# Editing an antibody Fv against a Flavobacterium YopX domain protein

The target is a YopX protein domain-containing protein from Flavobacterium.

Target sequence: MSKSFTSKRKFRVWIYTPSHKTLIIRSEKQYHDVDYYVAKYDDPEITIDLEFTGVNFISVPEYFNEITIKKIGDKFIFNDNENWFVEAFSCVVGKSNWNYNQDVFSGLKYNDSIVIK

Starting Fv, numbered sequentially along each chain: VH: QVQLQQSGPRLVRPSQTLSLTCAISGDSATSSFYYWSWIRQSPSRGLEWLGRTNFNFPNRNYYAVSVKSRITVNPDTSRNQFTLQLNSVTPEDTALYYCARSSSDDPDSYDFAYWGQGTLVTVSS VL: QSALTQPASVSGSPGQSITISCTGTSSDIGGYDDVSWYQQHPDKAPKVLLYDVSKRPSGVSSRFSGSKSGNTASLTISGLQAEDQADYHCSSRAGPRNYVFGGGTKLTVL

The predicted pose of the binder on its target:
């Protein structure tokens, strides 16, 4: 049974590490000190990462206003658009209180995560 | 599917604390990707959102301004339940109380897709 | 008093269409697309009919449709049926962590 994930957050391609075949697509935070911006979702200060491992092919835009992601075969399809996909072994959706001082290469520890399968 | 089962007393004296419990069963009940709310309904004000909590992610409780000074919503991960405590109640707090789930980051990504059965609480001498 | 204004009651005959309004401010309906409609039969919990202004959950009849213009959202029920007799509530997000509801509308099917 395939599982999907949907978010109204904005996402960007954040990092691709070829040596580890790892792609992270990361949600944009909304910080408290930006008074003129009103977030359309709960907990605007947290980070959600889409972490793909064993990446073989990437066919996505750099930026998403929102996402729906589901696995079909070896592809993770974005927004029901068959032209927007990542071909990879796995995708983990991680939720964290990440801050800019944390080193990506030493691994991110998520407060909670789910696997898209 | 997710099911919400409420419990708690139906009569509370003025100035006392109203306490209700919502037990959660079903897939991923304690996941931090879900938000758990209390909503009440009265003939004079209709439906009124009171506040919400989240499990297993930096205790993020938020409350409606109208009750903020009197309300506490607490998750209990070990029992797969969350509670409402409303202090210093008056007859105006008489209402049918519901618990409900929402999420912005889940296949069921619309607010209040699942509701408990409701608990009518009367605040009276 | 509810934060969103709905008519207290509306009525219609089987087969007709009716529209229920839900009026707020620029701080809720006018500022957010998280606008929902709920149907509530007597002694039952509310059930989602529409979310995000006009989207229907799986299993909800296409007779229910929604729209929004400025600070007013609308629920339209076409082809009225006896089982549509119920209370109808609107809601809107009123901040990143706040929700408001309308006072409810009693629909009578004549």
């Amino acid at each position: 049974m395939s599982k999907s994930f949907t978010s109204k957050r904005k996402f960007r391609v954040w990092i691709y590490t070829p040596s580890h075949k790892t792609l992270i697509i990361r949600s944009e935070k909304q910080y408290h000190d930006v008074d003129y911006y009103v977030a359309k979702y709960d907990d605007p200060e947290i980070t959600i990462d889409l972490e793909f491992t064993g990446v073989n092919f990437i066919s996505v835009p750099e930026y998403f206003n929102e996402i729906t992601i589901k696995k079909i075969g070896d592809k993770f399809i974005f927004n029901d658009n068959e032209n927007w996909f990542v071909e990879a072994f796995s995708c983990v959706v991680g939720k964290s209180n990440w801050n800019y001082n944390q080193d990506v290469f030493s691994g991110l520890k998520y407060n909670d995560s789910i696997v898209i399968k | 599917q997710v099911q919400l089962q409420q419990s708690g007393p139906r009569l509370v004296r003025p100035s006392q604390t109203l306490s209700l419990t919502c037990a959660i069963s079903g897939d991923s009940a304690t996941s931090s990707f879900y938000y758990w709310s209390w909503i009440r309904q009265s003939p004079s004000r209709g439906l009124e959102w009171l506040g919400r909590t989240n499990f297993n992610f930096p205790n993020r409780n938020y409350y409606a301004v109208s009750v903020k000074s009197r309300i506490t919503v607490n998750p209990d991960t070990s029992r797969n339940q969350f509670t409402l405590q409303l202090n210093s109640v008056t007859p105006e707090d008489t209402a049918l109380y519901y618990c409900a789930r929402s999420s912005s980051d889940d296949p069921d990504s619309y607010d209040f897709a699942y509701w408990g059965q409701g608990t009518l609480v009367t605040v009276s001498s | 008093q509810s934060a969103l204004t709905q008519p207290a009651s509306v009525s219609g005959s089987p087969g007709q269409s009716i529209t229920i309004s839900c009026t707020g401010t620029s701080s809720d309906i006018g500022g957010y697309d998280d606008v929902s409609w709920y149907q509530q039969h007597p002694d039952k919990a509310p059930k989602v009919l529409l979310y995000d202004v006009s989207k229907r959950p799986s299993g909800v009849s296409s007779r229910f449709s929604g729209s929004k213009s400025g600070n007013t959202a609308s629920l339209t029920i076409s082809g009225l049926q006896a089982e549509d007799q119920a209370d109808y509530h609107c809601s809107s997000r009123a901040g990143p962590r706040n929700y408001v509801f309308g006072g409810g509308t009693k629909l009578t099917v004549l």

All structures and binding outcomes here are computed, so experiments might show something different.

## Isoleucine in place of heavy-chain Tyr34

With isoleucine in place of heavy-chain Tyr34, the design underperforms the starting Fv in predicted binding. The tyrosine has no stable contact with the target, yet the edited Fv cannot be placed reliably. Contacts do not explain this, though the ring may support its own loop.

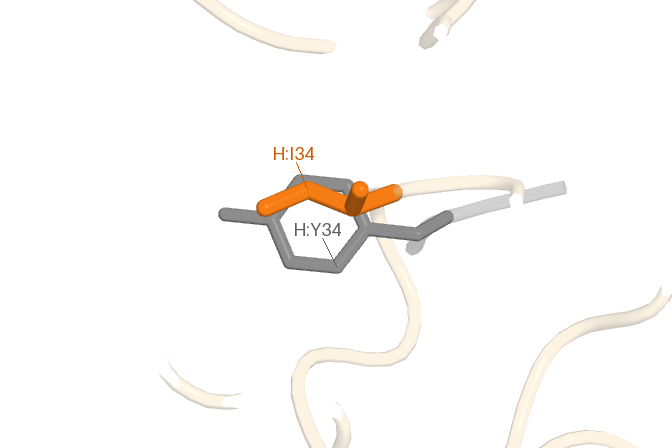
Isoleucine (orange) replaces heavy-chain Tyr34 (gray), with no target residue (blue in other close-ups) near enough to draw. Each close-up shows one of several predicted models, with close polar atoms joined by dashes; the discussion ignores those that don't recur across predictions.

## Tyrosine in place of light-chain Arg93, phenylalanine in place of Pro96

Tyrosine in place of light-chain Arg93, with phenylalanine in place of Pro96, looks like a major downgrade in silico. Arg93 forms a salt bridge with target Asp42, while Pro96 only grazes that region. The new binding position is uncertain. Losing the charge pair is a plausible cause, but neither edit is tested alone.

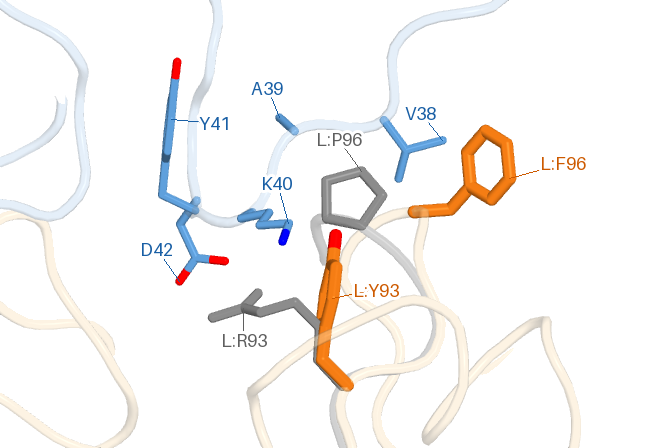
Light-chain Tyr93 and Phe96 are overlaid on the earlier pose, near target Val38 through Asp42.

## Lysine in place of heavy-chain Arg52

With lysine in place of heavy-chain Arg52, predicted affinity improves greatly, making this the best design so far. Arginine pairs with target Asp43, whereas lysine pairs with neighbouring Asp42. Asp43 gains packing from heavy-chain Pro58 and a hydrogen bond from heavy-chain Tyr62, and heavy-chain Pro107 meets target Ser2. Heavy-chain Tyr35 gives up its packing against target Asp43 and its hydrogen bond to Lys95.

The charge is unchanged, so lysine's more compact tip probably allows a better arrangement around this acidic loop. The edit is carried forward.

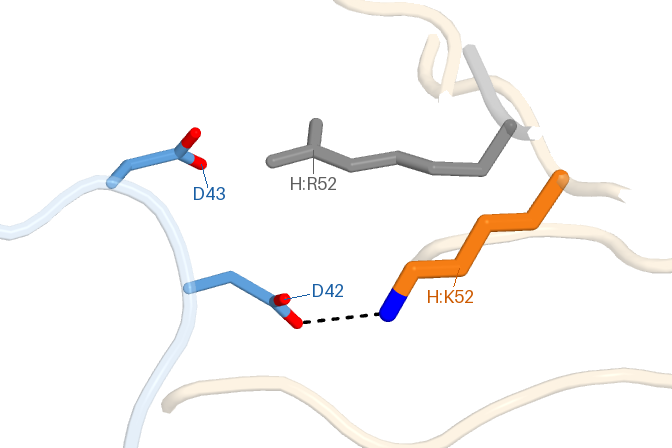
Lysine replaces heavy-chain Arg52 beside target Asp42 and Asp43.

## Arginine in place of heavy-chain Ser32, tyrosine in place of Arg60

Arginine in place of heavy-chain Ser32, with tyrosine in place of Arg60, brings a large loss in computed affinity. Ser32 hydrogen-bonds to target Lys95 and Asp112 through its backbone, and to Asp112 through its hydroxyl. Arg60 forms salt bridges with target Asp43 and Glu45. No dependable complex emerges, and disturbing either site could be responsible.

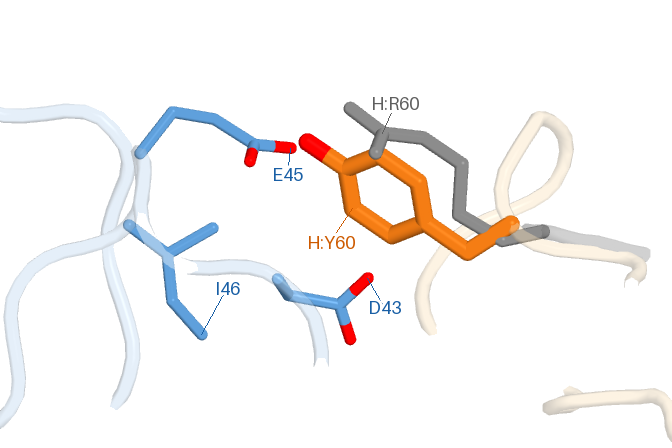
Tyrosine in place of heavy-chain Arg60 is overlaid on the earlier pose, near target Asp43, Glu45 and Ile46.

## Aspartate in place of heavy-chain Ser32, tyrosine in place of Phe33

Aspartate in place of heavy-chain Ser32, with tyrosine in place of Phe33, leaves a wide predicted advantage to the best design so far. Phe33 lies against target Phe5, Val93, Lys95, Ser113 and Ile114, a largely hydrophobic patch. The edited Fv has no clear placement. Aspartate may repel target Asp112, or the patch may resist burying a hydroxyl.

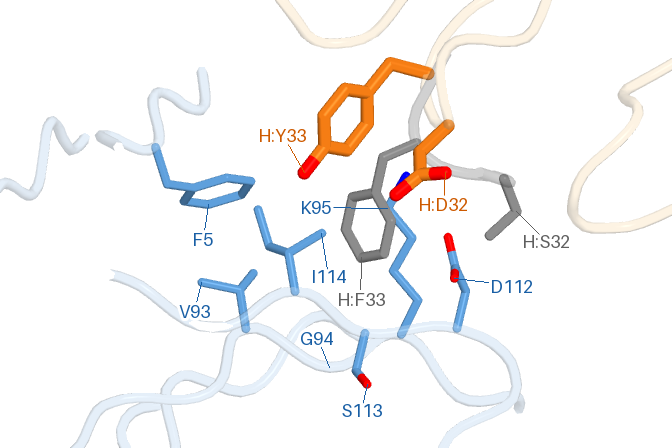
Heavy-chain Asp32 and Tyr33 appear with target Phe5, Val93, Lys95, Asp112 and Ile114.

## Tryptophan in place of heavy-chain Ser32

With tryptophan in place of heavy-chain Ser32, modelled binding falls far below that of the best design so far. Tryptophan rests against target Lys95 and Asp112 but loses serine's hydrogen bonds. Heavy-chain Pro58 and Tyr62 also lose contacts with target Asp43. Neither the added bulk nor a new salt bridge between light-chain Arg97 and target Glu45 appears to compensate.

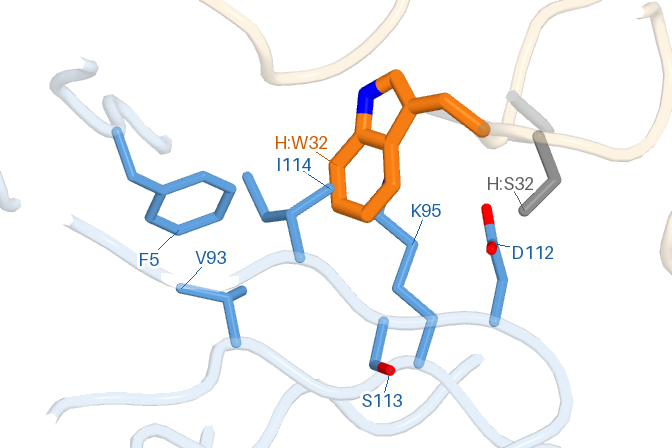
Tryptophan replaces heavy-chain Ser32 near target Lys95, Asp112 and Ile114.

## Glycine in place of light-chain Asn98

Glycine in place of light-chain Asn98 looks neutral in silico and is not kept. Neither residue engages the target consistently, which probably explains the tolerance. Heavy-chain Tyr35 regains packing against target Asp43, without evident benefit.

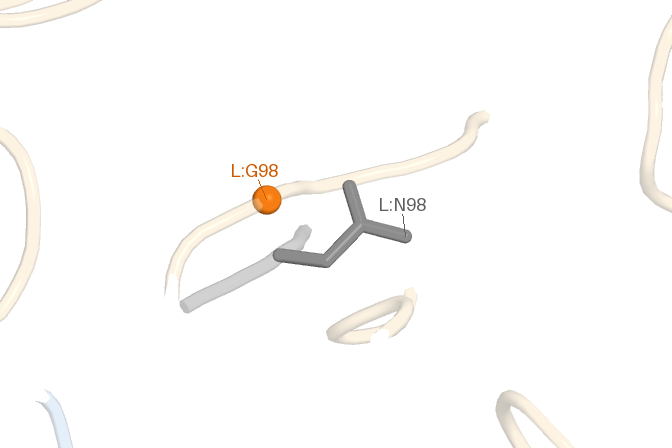
Glycine replaces light-chain Asn98, with no target residue close enough to show.

## Glycine in place of heavy-chain Ser32

With glycine in place of heavy-chain Ser32, predicted affinity worsens sharply. The hydroxyl that bonds to target Asp112 is gone, and the complex cannot be modelled with confidence. Glycine may also loosen the loop. Since both glycine and tryptophan do poorly, serine's value seems to lie in precise hydrogen bonding.

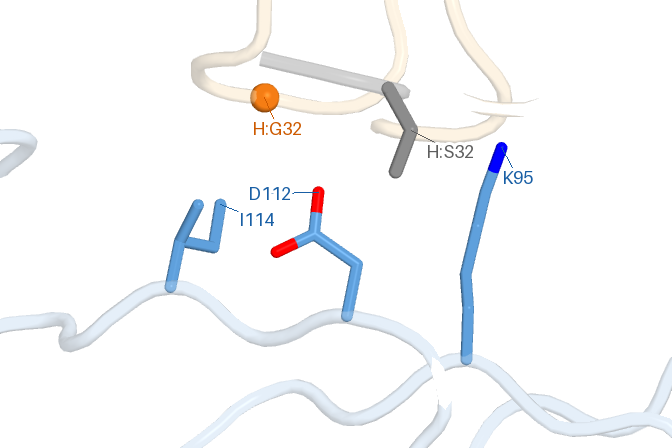
Glycine in place of heavy-chain Ser32 is overlaid on the earlier pose, near target Lys95, Asp112 and Ile114.

## Valine in place of heavy-chain Phe33, glutamine in place of light-chain Asp34

Valine in place of heavy-chain Phe33, with glutamine in place of light-chain Asp34, gives a large loss in computed affinity. No reliable pose remains. Valine is probably too short to cover the hydrophobic patch, and glutamine cannot keep aspartate's salt bridge to target Lys8. Their separate costs are unknown.

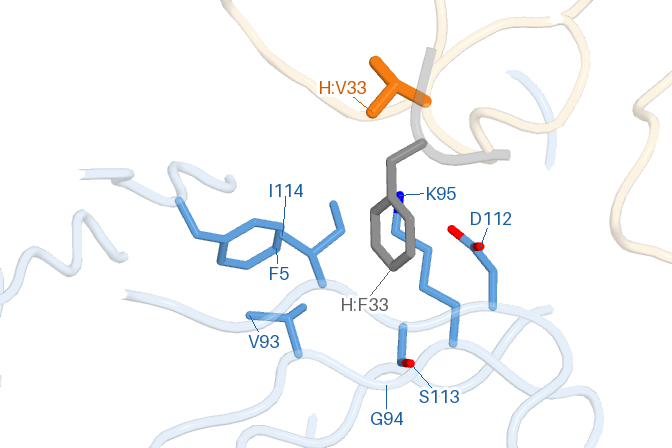
Valine replaces heavy-chain Phe33 beside target Phe5, Val93, Lys95 and Ile114.

## Threonine in place of heavy-chain Ser32, lysine in place of Phe57

For threonine in place of heavy-chain Ser32 and lysine in place of Phe57, the predicted advantage stays with the best design so far. Threonine preserves serine's hydrogen bonds. Phe57 nestles against target Ile46, Lys95, Ser96, Asn97 and Asn111, whereas lysine finds no lasting partner. This suggests lysine is the costlier edit, although it is not isolated.

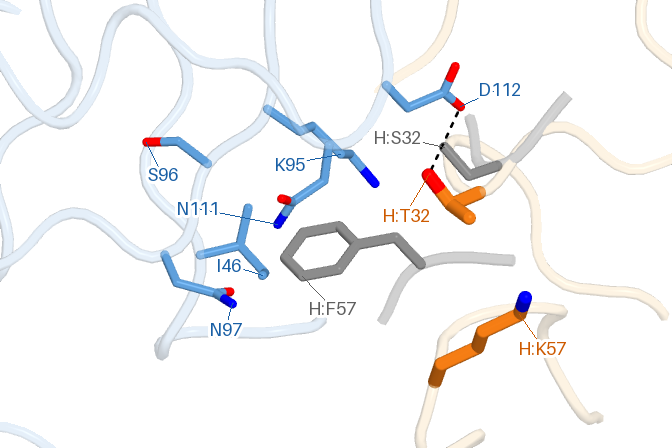
Heavy-chain Thr32 and Lys57 appear with target Ile46, Lys95, Asn97, Asn111 and Asp112.

## Tyrosine in place of heavy-chain Phe57, glutamine in place of light-chain Tyr32

With tyrosine in place of heavy-chain Phe57 and glutamine in place of light-chain Tyr32, the design greatly underperforms the best so far in modelled binding. Of phenylalanine's partners, Tyr57 retains only target Ile46. Gln32 loses the former ring's contact with target Lys40 and merely brushes Ala39. Lost packing at either site may contribute.

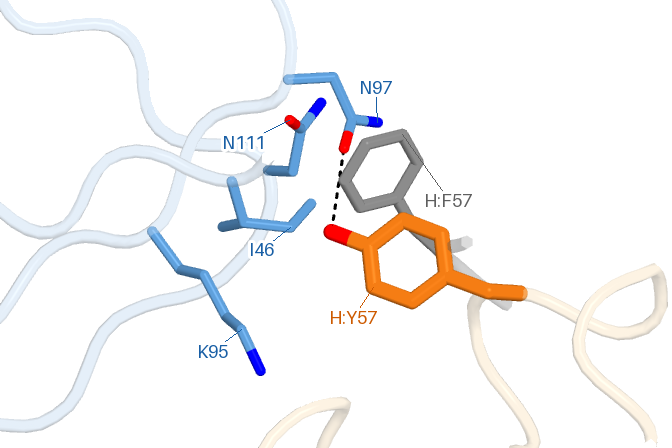
Tyrosine replaces heavy-chain Phe57 near target Ile46, Lys95, Asn97 and Asn111, with the old binder overlaid on the new pose.

## Tyrosine in place of light-chain Asp34

Tyrosine in place of light-chain Asp34 looks like an even trade in silico and is not kept. It still lies against target Lys8, and a new hydrogen bond to the backbone of target Lys40 may offset the lost salt bridge.

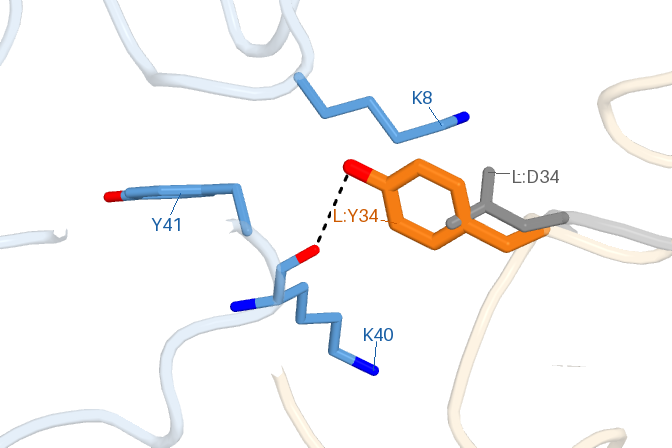
Tyrosine replaces light-chain Asp34 near target Lys8, Lys40 and Tyr41.

## Leucine in place of heavy-chain Asp108

With leucine in place of heavy-chain Asp108, predicted affinity worsens. A hydrogen bond to target Ser2 gives way to packing against Ile114. Heavy-chain Asp105 also changes partners, leaving target Phe5 and gaining Lys8, Tyr41 and Asp42. The hydrophobic contact may come at the price of a less favorable loop arrangement.

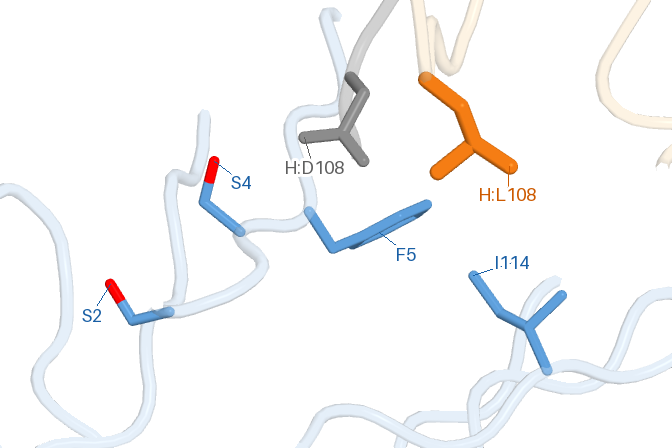
Leucine replaces heavy-chain Asp108 near target Ser2, Ser4, Phe5 and Ile114.

## Methionine in place of heavy-chain Phe33, threonine in place of Ser104

Methionine in place of heavy-chain Phe33, with threonine in place of Ser104, produces a steep loss in computed affinity. Methionine keeps target Lys95 and Ile114 but loses Phe5, Val93 and Ser113. Ser104 only skims target Thr6 and Asp42, and threonine makes no persistent contact. Poorer coverage of the hydrophobic patch is the likelier cause, though the pairing leaves this unproven.

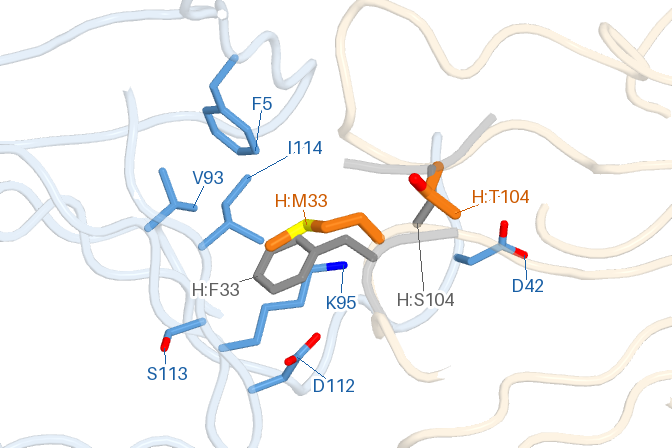
Heavy-chain Met33 and Thr104 appear with target Phe5, Asp42, Val93, Lys95 and Ile114.

## Valine in place of light-chain Tyr32, tyrosine in place of Arg97

Valine in place of light-chain Tyr32, with tyrosine in place of Arg97, takes the predicted advantage over the best design so far, and both edits are kept. Valine gives up contact with target Lys40. Arg97 hardly reaches the target, whereas Tyr97 packs against its Tyr37. Heavy-chain Tyr35 and Tyr62 also add contacts at target Asp42 or Asp43. Aromatic packing and a closer fit to the acidic loop may explain the gain, but neither edit can be credited alone.

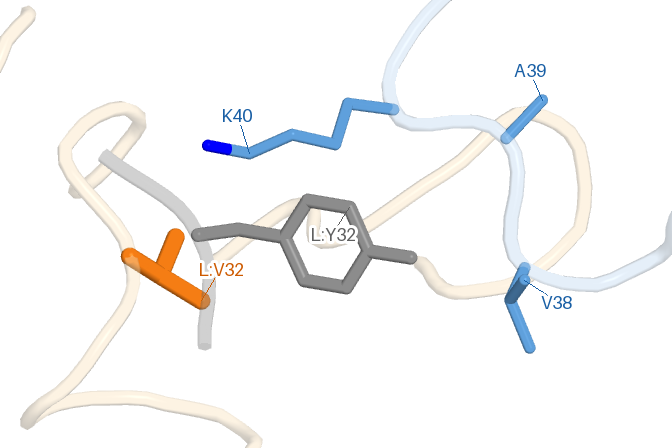
Valine replaces light-chain Tyr32 near target Val38, Ala39 and Lys40.

## The final design and what the predictions favor

The best design overall carries heavy-chain Lys52 and light-chain Val32 and Tyr97. It is predicted to bind far better than the starting Fv, with a confidently modelled interface.

Final Fv: VH: QVQLQQSGPRLVRPSQTLSLTCAISGDSATSSFYYWSWIRQSPSRGLEWLGKTNFNFPNRNYYAVSVKSRITVNPDTSRNQFTLQLNSVTPEDTALYYCARSSSDDPDSYDFAYWGQGTLVTVSS VL: QSALTQPASVSGSPGQSITISCTGTSSDIGGVDDVSWYQQHPDKAPKVLLYDVSKRPSGVSSRFSGSKSGNTASLTISGLQAEDQADYHCSSRAGPYNYVFGGGTKLTVL

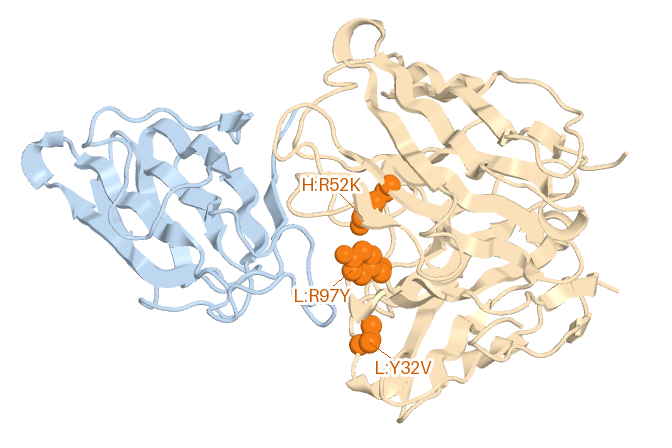
The final complex shows the target in pale blue, the binder in pale orange and the changed side chains as orange spheres.

The predictions favor positive charges at the target's acidic loop: heavy-chain Lys52 and light-chain Arg93 for Asp42, and heavy-chain Arg60 for Asp43, supported by heavy-chain Tyr35 and Tyr62. Target Arg9 and Lys8 pair with heavy-chain Asp105 and light-chain Asp34 respectively, although tyrosine serves about as well at the latter position.

Around target Lys95, they favor a small hydrogen-bonding serine at heavy-chain position 32 and phenylalanines at 33 and 57. In the light chain, they favor aromatic Tyr97 against target Tyr37, together with Val32.

They argue against glycine or tryptophan at heavy-chain position 32, isoleucine at 34 and leucine at 108. Replacing either phenylalanine, or removing the charge of heavy-chain Arg60 or light-chain Arg93, also looks unfavorable, though that evidence comes only from paired edits.